Client: A phenylalanine sits on one of the strands at this site, offering a flat, greasy ring to a binder. The target is a TGS domain-containing protein from an Alphaproteobacteria bacterium.

Target sequence: MKDIGLNKTGINKLIREGYDLLKLETFFTSGPKESRAWTIKKNTPAPKAASIIHTDFEKNFIRAEAVTCEDFIKYGSAEKCKENGKLRIEGKDYVVKDGDVLYFRVNP

Starting minibinder, 76 residues: QNLSPEEKMKRFIEIELFGAKKEEIAASWAAKQALKKGDAKSFSEAIEELKKSENPIFKENAPLAESLLDIIKANQ

Modelled complex:
């Protein structure tokens, strides 16, 4: 009977609150060859999130094109999401949401 | 492994994927949402889907995922 140092109620709270205390979010990118998952801190604005992919993307940021992971799976692509009115255009102040599938438009 | 539940959770959430198929993204997202809720059934279903994957990232992390499932089950 060795719990991990907490009673059952404490462990339940640890699991639910532990996730929130990590303050981590996941966003995805999806290209023709592959999809990727990226980890960011909660409250990360879109240009900063883009910098995880490439350091120059923050300074060169124009916009993010965003769909939810649920819609991406449902419709099969960002293009199909757009056709169904699900693609969002987000600017510099957009705070990335957990589960966003993003495409960053940047200056050349 | 002797990682705390918090450390196991952090490692699982921080797993970055590359070379993934859409189905693997879907299952990874479902697993993270289930973990956030402490939902053992949904988590088990998602990690069983990920275990079908040939992607080495999922193969390397399957023991971690199973360990987290055991922790969630112990609290249900």
């Amino acid at each position: 009977m060795k719990d991990i140092g907490l009673n059952k109620t404490g462990i339940n709270k640890l699991i639910r609150e532990g996730y929130d205390l990590l303050k981590l979010e996941t966003f995805f990118t999806s290209g023709p060859k592959e999809s990727r998952a990226w980890t960011i801190k909660k409250n990360t604005p879109a240009p900063k999130a883009a910098s995880i992919i490439h350091t120059d993307f923050e300074k060169n940021f124009i916009r993010a094109e965003a769909v939810t992971c649920e819609d991406f799976i449902k419709y099969g692509s960002a293009e199909k999401c757009k056709e169904n009115g699900k693609l969002r255009i987000e600017g510099k102040d957009y705070v990335v949401k957990d589960g966003d599938v993003l495409y960053f438009r940047v200056n050349p | 492994q002797n990682l705390s539940p918090e450390e196991k959770m952090k490692r699982f959430i921080e797993i970055e994927l590359f070379g993934a198929k859409k189905e693997e993204i879907a299952a990874s997202w479902a697993a993270k949402q289930a973990l956030k809720k402490g939902d053992a059934k949904s988590f088990s279903e998602a990690i069983e889907e990920l275990k079908k994957s040939e992607n080495p990232i999922f193969k390397e992390n399957a023991p971690l995922a199973e360990s987290l499932l055991d922790i969630i089950k112990a609290n249900q």

Consultant: That ring is the target's Phe28, and the site spans several strands and the helices beside them. Every structure and change in binding here is computed, not measured.

Client: The binder's loop residue Ala20 makes a backbone hydrogen bond with the target's Ser35. Does A20K bring stronger binding than the starting design?

Consultant: No, predicted binding weakens sharply, and the candidate finds no dependable placement. A positive charge may be unwelcome so close to the target's strand.

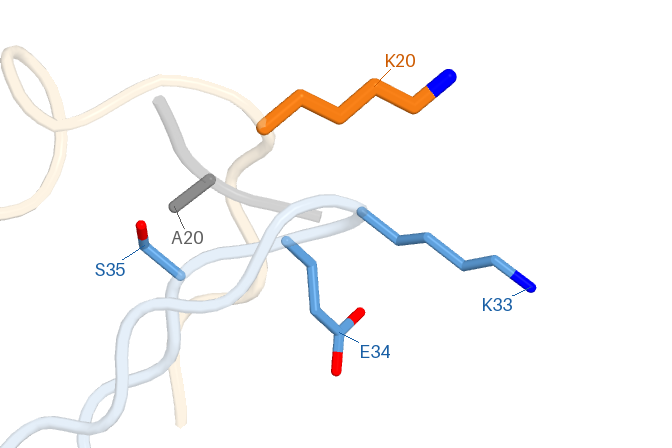
A20K near the target's Lys33, Glu34 and Ser35, with the old side chain gray, the new one orange and target residues blue. In every panel, a dashed line is a polar contact in that particular model; the text goes by what most predictions agree on, which may be fewer bonds.

Client: Lys32, on the binder's second helix, hydrogen-bonds to the target's Thr26. Does K32E help or harm?

Consultant: It harms predicted binding badly, leaving the docking uncertain. Glutamate reverses the charge and cannot donate a hydrogen bond as lysine does, which probably matters here.

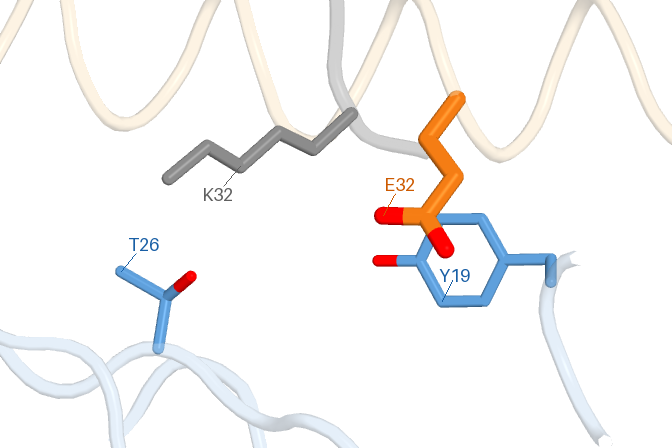
K32E overlaid on the earlier pose, with the target's Tyr19 and Thr26.

Client: Glu6, on the binder's first helix, only grazes the target's Leu14. Would you expect E6G to destabilise the complex?

Consultant: Yes, severely, and no reliable arrangement emerges. So faint a contact doesn't explain that, though glycine's flexibility may loosen the helix.

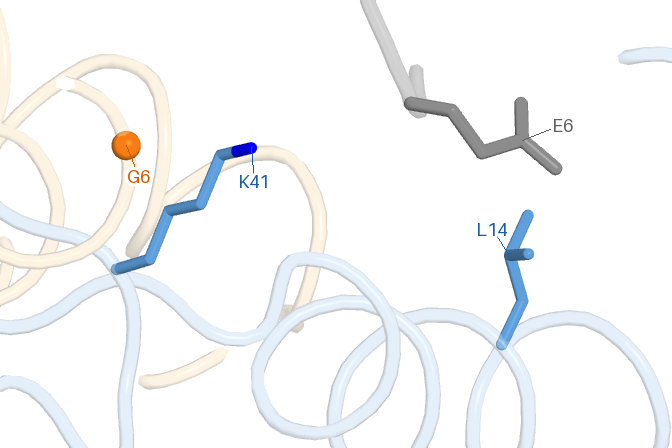
E6G overlaid on the earlier pose, with the target's Leu14 and Lys41.

Client: The binder's loop residue Glu16 rests on the target's Trp38 and hydrogen-bonds to the backbone of Thr39. Is E16L likely to make it stickier?

Consultant: No, it is predicted to be far less sticky, with no trustworthy fit. Leucine could cover a ring, but its side chain cannot hydrogen-bond, so polarity seems valuable here.

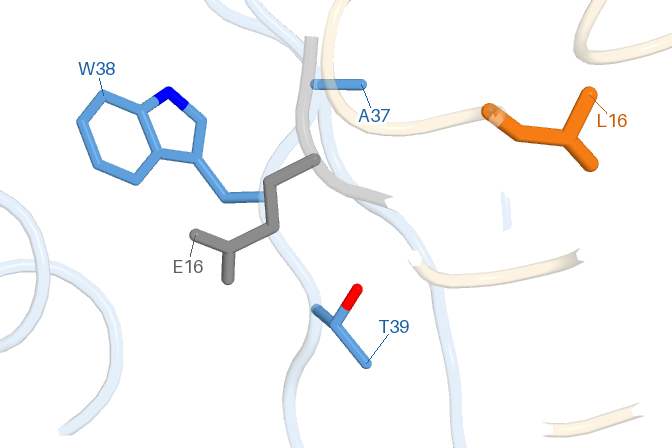
E16L overlaid on the earlier pose, with the target's Ala37, Trp38 and Thr39.

Client: Next door, the binder's Leu17 lies against the target's Ala37, their backbones hydrogen-bonded. How does L17D affect the favourability of binding?

Consultant: The computed favourability drops steeply, and the binder's position is again unresolved. Aspartate presumably pays heavily to shed water against a nonpolar neighbour.

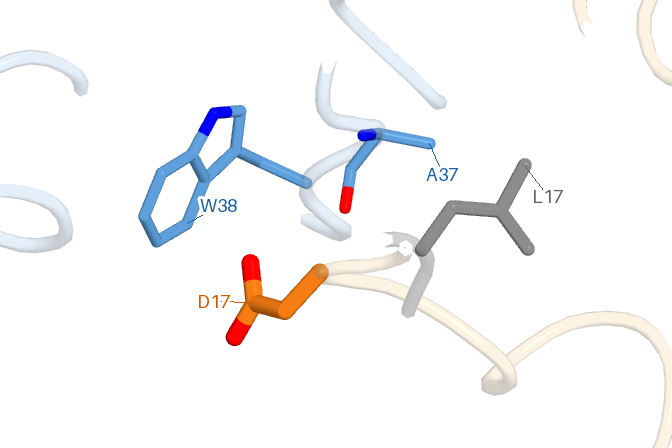
L17D overlaid on the earlier pose, with the target's Ala37 and Trp38.

Client: Ala74, on the binder's fourth helix, just brushes the target's Lys8. Where does A74L land?

Consultant: About on par with the start in predicted binding. Leucine makes no lasting target contact, so its extra bulk apparently goes unused. The starting design remains the current lead.

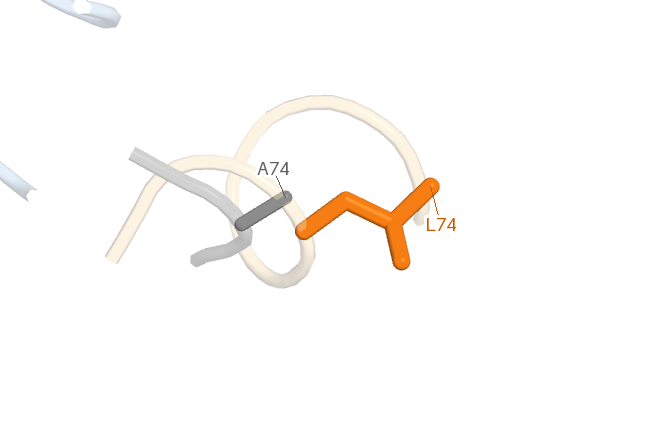
A74L, with no target residue near enough to draw.

Client: Glu14, on the binder's first helix, leans on the target's Leu24. Does E14R strengthen binding?

Consultant: No, modelled binding weakens. Arginine still touches that leucine, so the contacts don't explain the loss. Its length or reversed charge may be responsible.

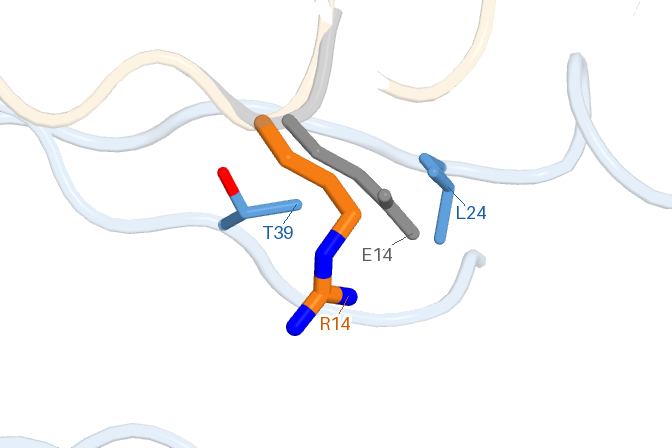
E14R with the target's Leu24 and Thr39.

Client: Back to the binder's Leu17, which packs and pairs backbones with the target's Ala37. Tell me plainly whether L17M helps or harms.

Consultant: It harms, by prediction. Methionine keeps the packing but loses the backbone bond. The binder's Glu16 also exchanges its bond to the target's Thr39 for a salt bridge with the target's Arg36. Leucine's branched shape may seat the loop better.

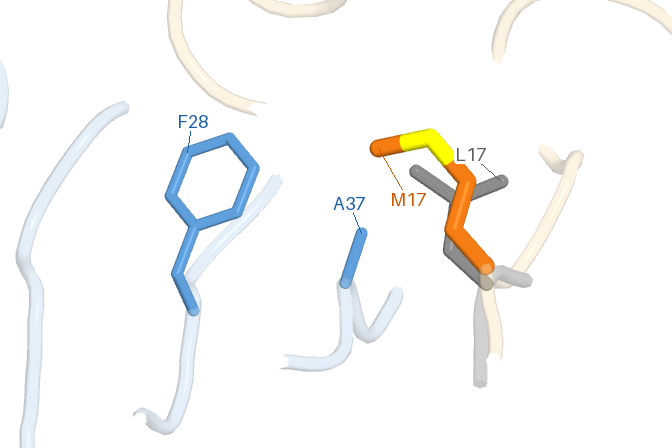
L17M with the target's Phe28 and Ala37.

Client: One candidate combines L17F, F18I and I72L. Besides Leu17's hold on the target's Ala37, the binder's Phe18 lies on the target's Arg36, and its Ile72 skims the target's Ile15. Would this destabilise the complex?

Consultant: Yes, the complex is predicted to be less stable. In the binder, Phe17 hardly reaches the strand, Ile18 keeps its arginine contact, and Leu72 has no consistent partner. Hydrogen bonds to the target's Glu34 and Thr39 disappear, while one to Ser35 appears. The loop seems to shift, but no single mutation can be blamed.

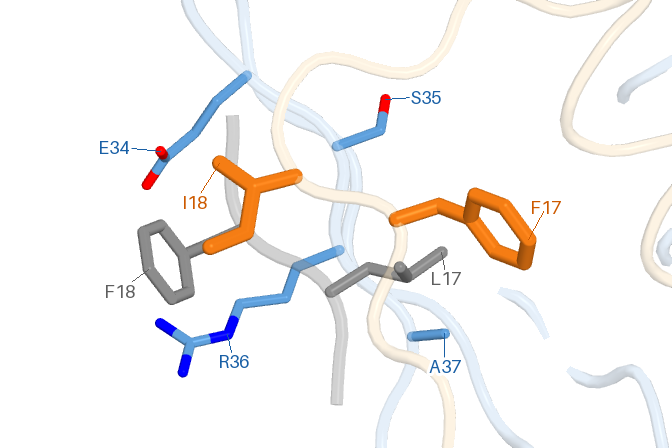
F18I and L17F with the target's Glu34, Ser35, Arg36 and Ala37.

Client: Lys36, on the binder's second helix, rests against the target's Tyr19. Is K36R likely to be stickier?

Consultant: Yes, it is predicted to be stickier and becomes the current lead. Arginine keeps the tyrosine contact and adds a salt bridge to the target's Asp98, while the binder's Leu35 also settles on that tyrosine. Arginine's broad, flat tip probably reaches the acid more readily.

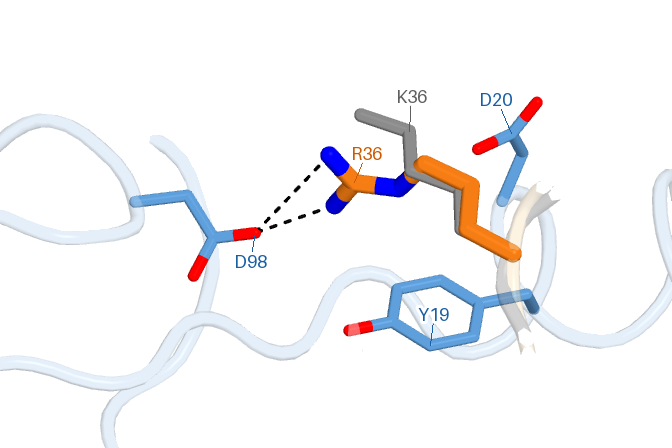
K36R with the target's Tyr19, Asp20 and Asp98.

Client: On the same helix, the binder's Ile25 touches the target's Phe28, Ser35 and Arg36. What does I25M do to the favourability of binding?

Consultant: It goes up in the predictions, so the current lead now carries K36R and I25M. Methionine keeps the target's Phe28 and Ser35 and trades Arg36 for Phe72. A flexible, unbranched chain seems well suited to reaching both aromatic rings.

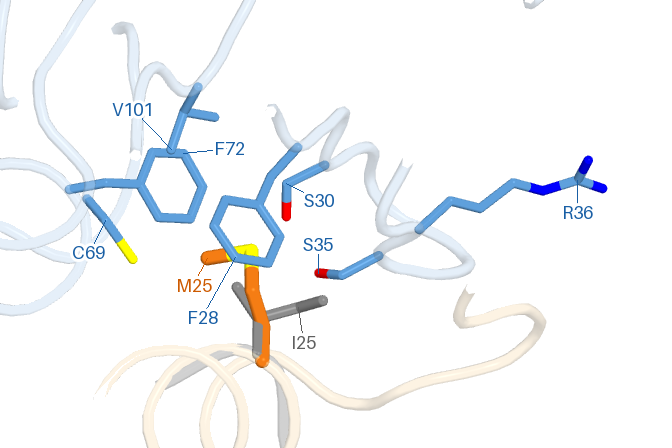
I25M with the target's Phe28, Ser35, Arg36 and Phe72 among its neighbours.

Client: Now take I13N, E14L and F18K together. The binder's Ile13 contacts the target's Tyr19 and Leu24, Glu14 shares that leucine, and Phe18 covers the target's Arg36 and Trp38. Where does this land?

Consultant: Far below the current lead in predicted binding. The binder's Asn13 retains only the tyrosine, Leu14 stays on the leucine, and Lys18 leaves the tryptophan and puts a positive charge beside the target's Arg36. The binder's own Arg36 loses a salt bridge it has in the lead, to the target's Asp20. Reduced nonpolar packing and repulsion are both plausible causes.

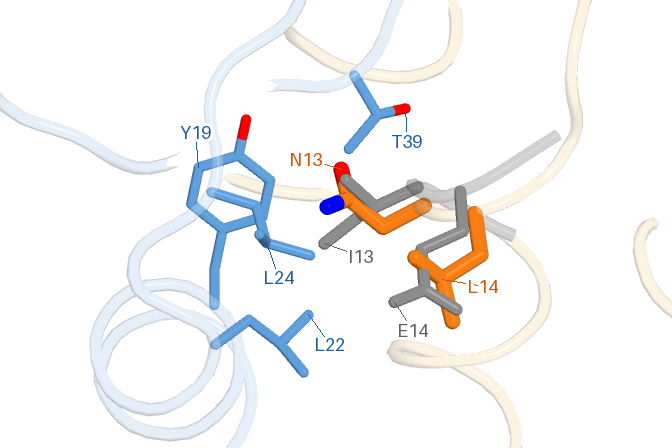
I13N and E14L with the target's Tyr19, Leu22, Leu24 and Thr39.

Client: Trp29, on the binder's second helix, spans the target's Phe28, Cys69, Asp98 and Gly99. Does W29M bring stronger binding?

Consultant: No, predicted binding is much weaker. Methionine holds the target's Phe28 and Cys69 and finds Phe72 and Val101, but abandons Asp98 and Gly99. The binder's Lys22 also loses its bond to the target's Gly76 backbone. A slender chain apparently cannot replace the broad, rigid ring.

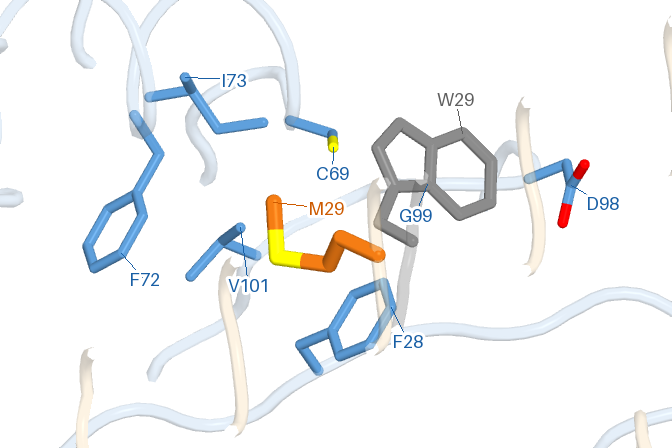
W29M with the target's Phe28, Cys69, Phe72, Asp98, Gly99 and Val101 among its neighbours.

Client: In the binder's loop, Glu16 touches the target's Trp38, Phe18 touches its Trp38 and Arg36, and Ala20 pairs with its Ser35. Do E16A, F18R and A20V together help or harm?

Consultant: They do great harm to computed binding. The binder's Ala16 loses regular contact, Arg18 faces the like charge of the target's Arg36, and Val20 no longer bonds to the strand. The backbone bond to the target's Ala37 goes too. Repulsion is again a suspect, though these mutations cannot be separated.

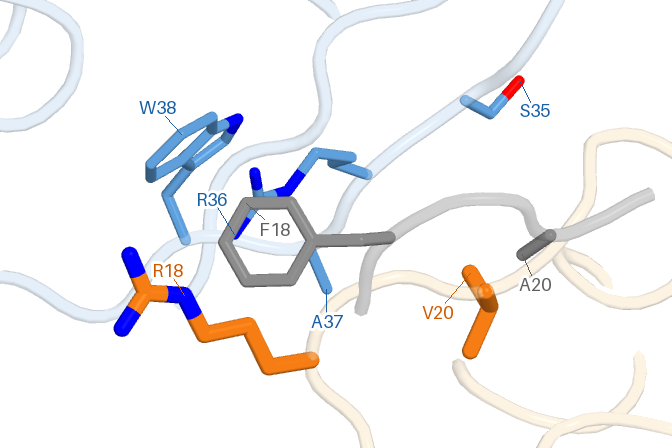
F18R and A20V with the target's Ser35, Arg36, Ala37 and Trp38, and the old binder overlaid on the new pose.

Client: Ala26, on the binder's second helix, sits against the target's Ile73. Would you expect A26I to destabilise the complex?

Consultant: No, predicted stability stays about the same. Isoleucine meets the same partner, and the binder's Glu14 and Glu16 gain hydrogen bonds to the target's Thr39 without clear benefit. There seems to be room for bulk but little reward, and the current lead keeps alanine.

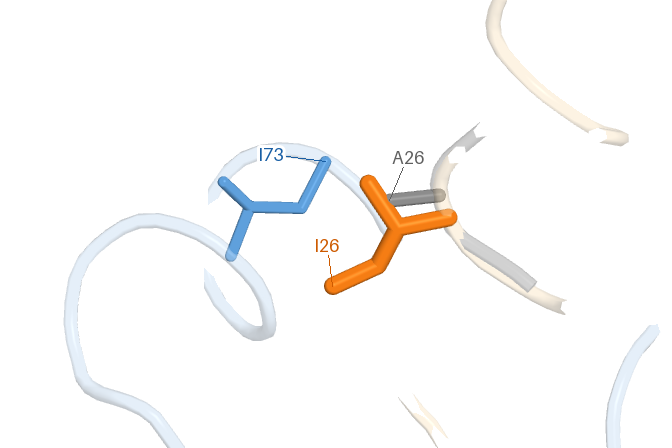
A26I with the target's Ile73.

Client: The binder's Ala20 both touches and hydrogen-bonds to the target's Ser35. Is A20M likely to be stickier?

Consultant: Yes, it is modelled as stickier and joins the current lead. Methionine preserves the backbone bond and extends to the target's Phe28 and Arg36, probably adding useful packing. Since a long side chain fits, lysine's trouble here looks more like charge than size.

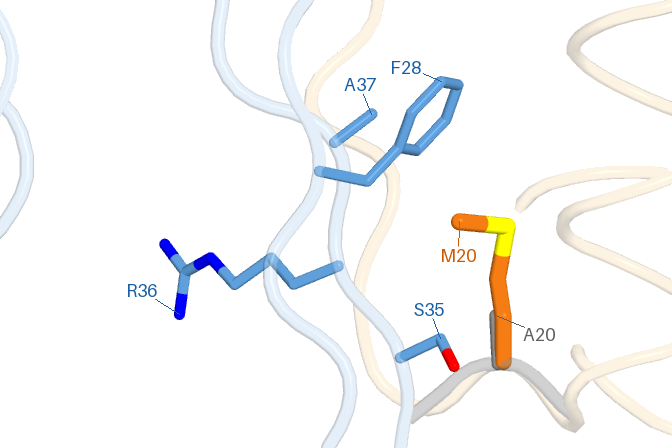
A20M with the target's Phe28, Ser35, Arg36 and Ala37.

Client: What about E14S, M20A and S28Y together? The binder's Glu14 rests on the target's Leu24, Met20 has those contacts you just described, and Ser28, on the second helix, grazes the target's Phe28. How is the favourability of binding affected?

Consultant: It rises in the predictions, making this the current lead. The binder's Ser14 leaves the leucine and hydrogen-bonds through its backbone to the target's Thr39, and the binder's Glu16 bonds to that threonine again. The restored Ala20 keeps the target's Ser35 but releases Phe28, against which the binder's Tyr28 now packs. Tyrosine may take over methionine's job of covering that ring, but no mutation can be credited alone.

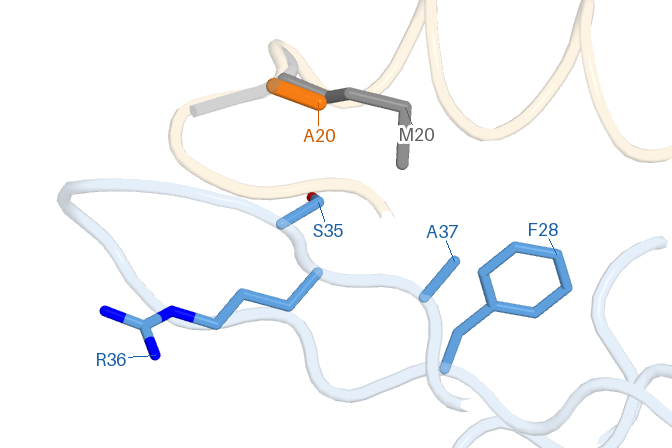
M20A with the target's Phe28, Ser35, Arg36 and Ala37.

Client: Which design is best overall?

Consultant: That last candidate, carrying E14S, I25M, S28Y and K36R. Its predicted binding is far better than the start's, and its interface is modelled with confidence.

Final sequence: QNLSPEEKMKRFISIELFGAKKEEMAAYWAAKQALRKGDAKSFSEAIEELKKSENPIFKENAPLAESLLDIIKANQ

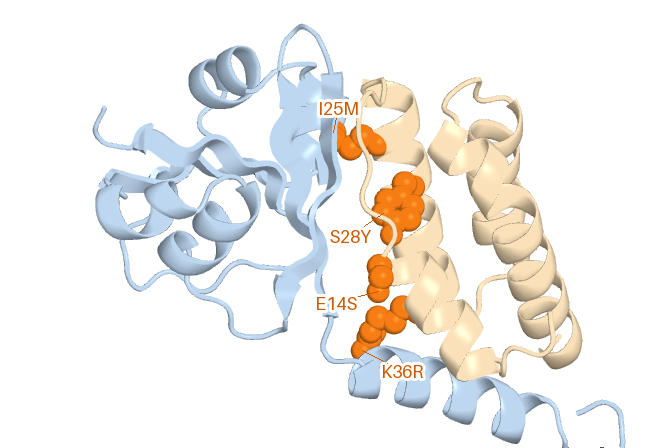
The final complex, with the target pale blue, the binder pale orange and side chains that differ from the start as orange spheres.

Client: So what does this target want from a binder?

Consultant: The predictions favor nonpolar cover around the target's Phe28, Cys69 and Phe72, supplied by the binder's Trp29 and Met25, with Tyr28 or Met20 also reaching Phe28. The binder's Met9 and Ile13 cover a second patch around the target's Tyr19 and Leu22.

They also favor a loop hydrogen-bonded along the target's Glu34 to Thr39, with the binder's Glu16 polar, Leu17 branched and nonpolar, Phe18 aromatic and position 20 uncharged. Positive side chains suit binder positions 32 and 36, where in the final model lysine pairs with the target's Asp98 and arginine with its Asp20.

On these predictions, avoid glycine at binder position 6, arginine at 14, leucine at 16, acids at 17 or 32, lysine at 20 and trading Trp29 for methionine. Positive charge at 18 is also suspect, though it appears only alongside other mutations. Extra bulk at 26 or 74 is expected to gain little.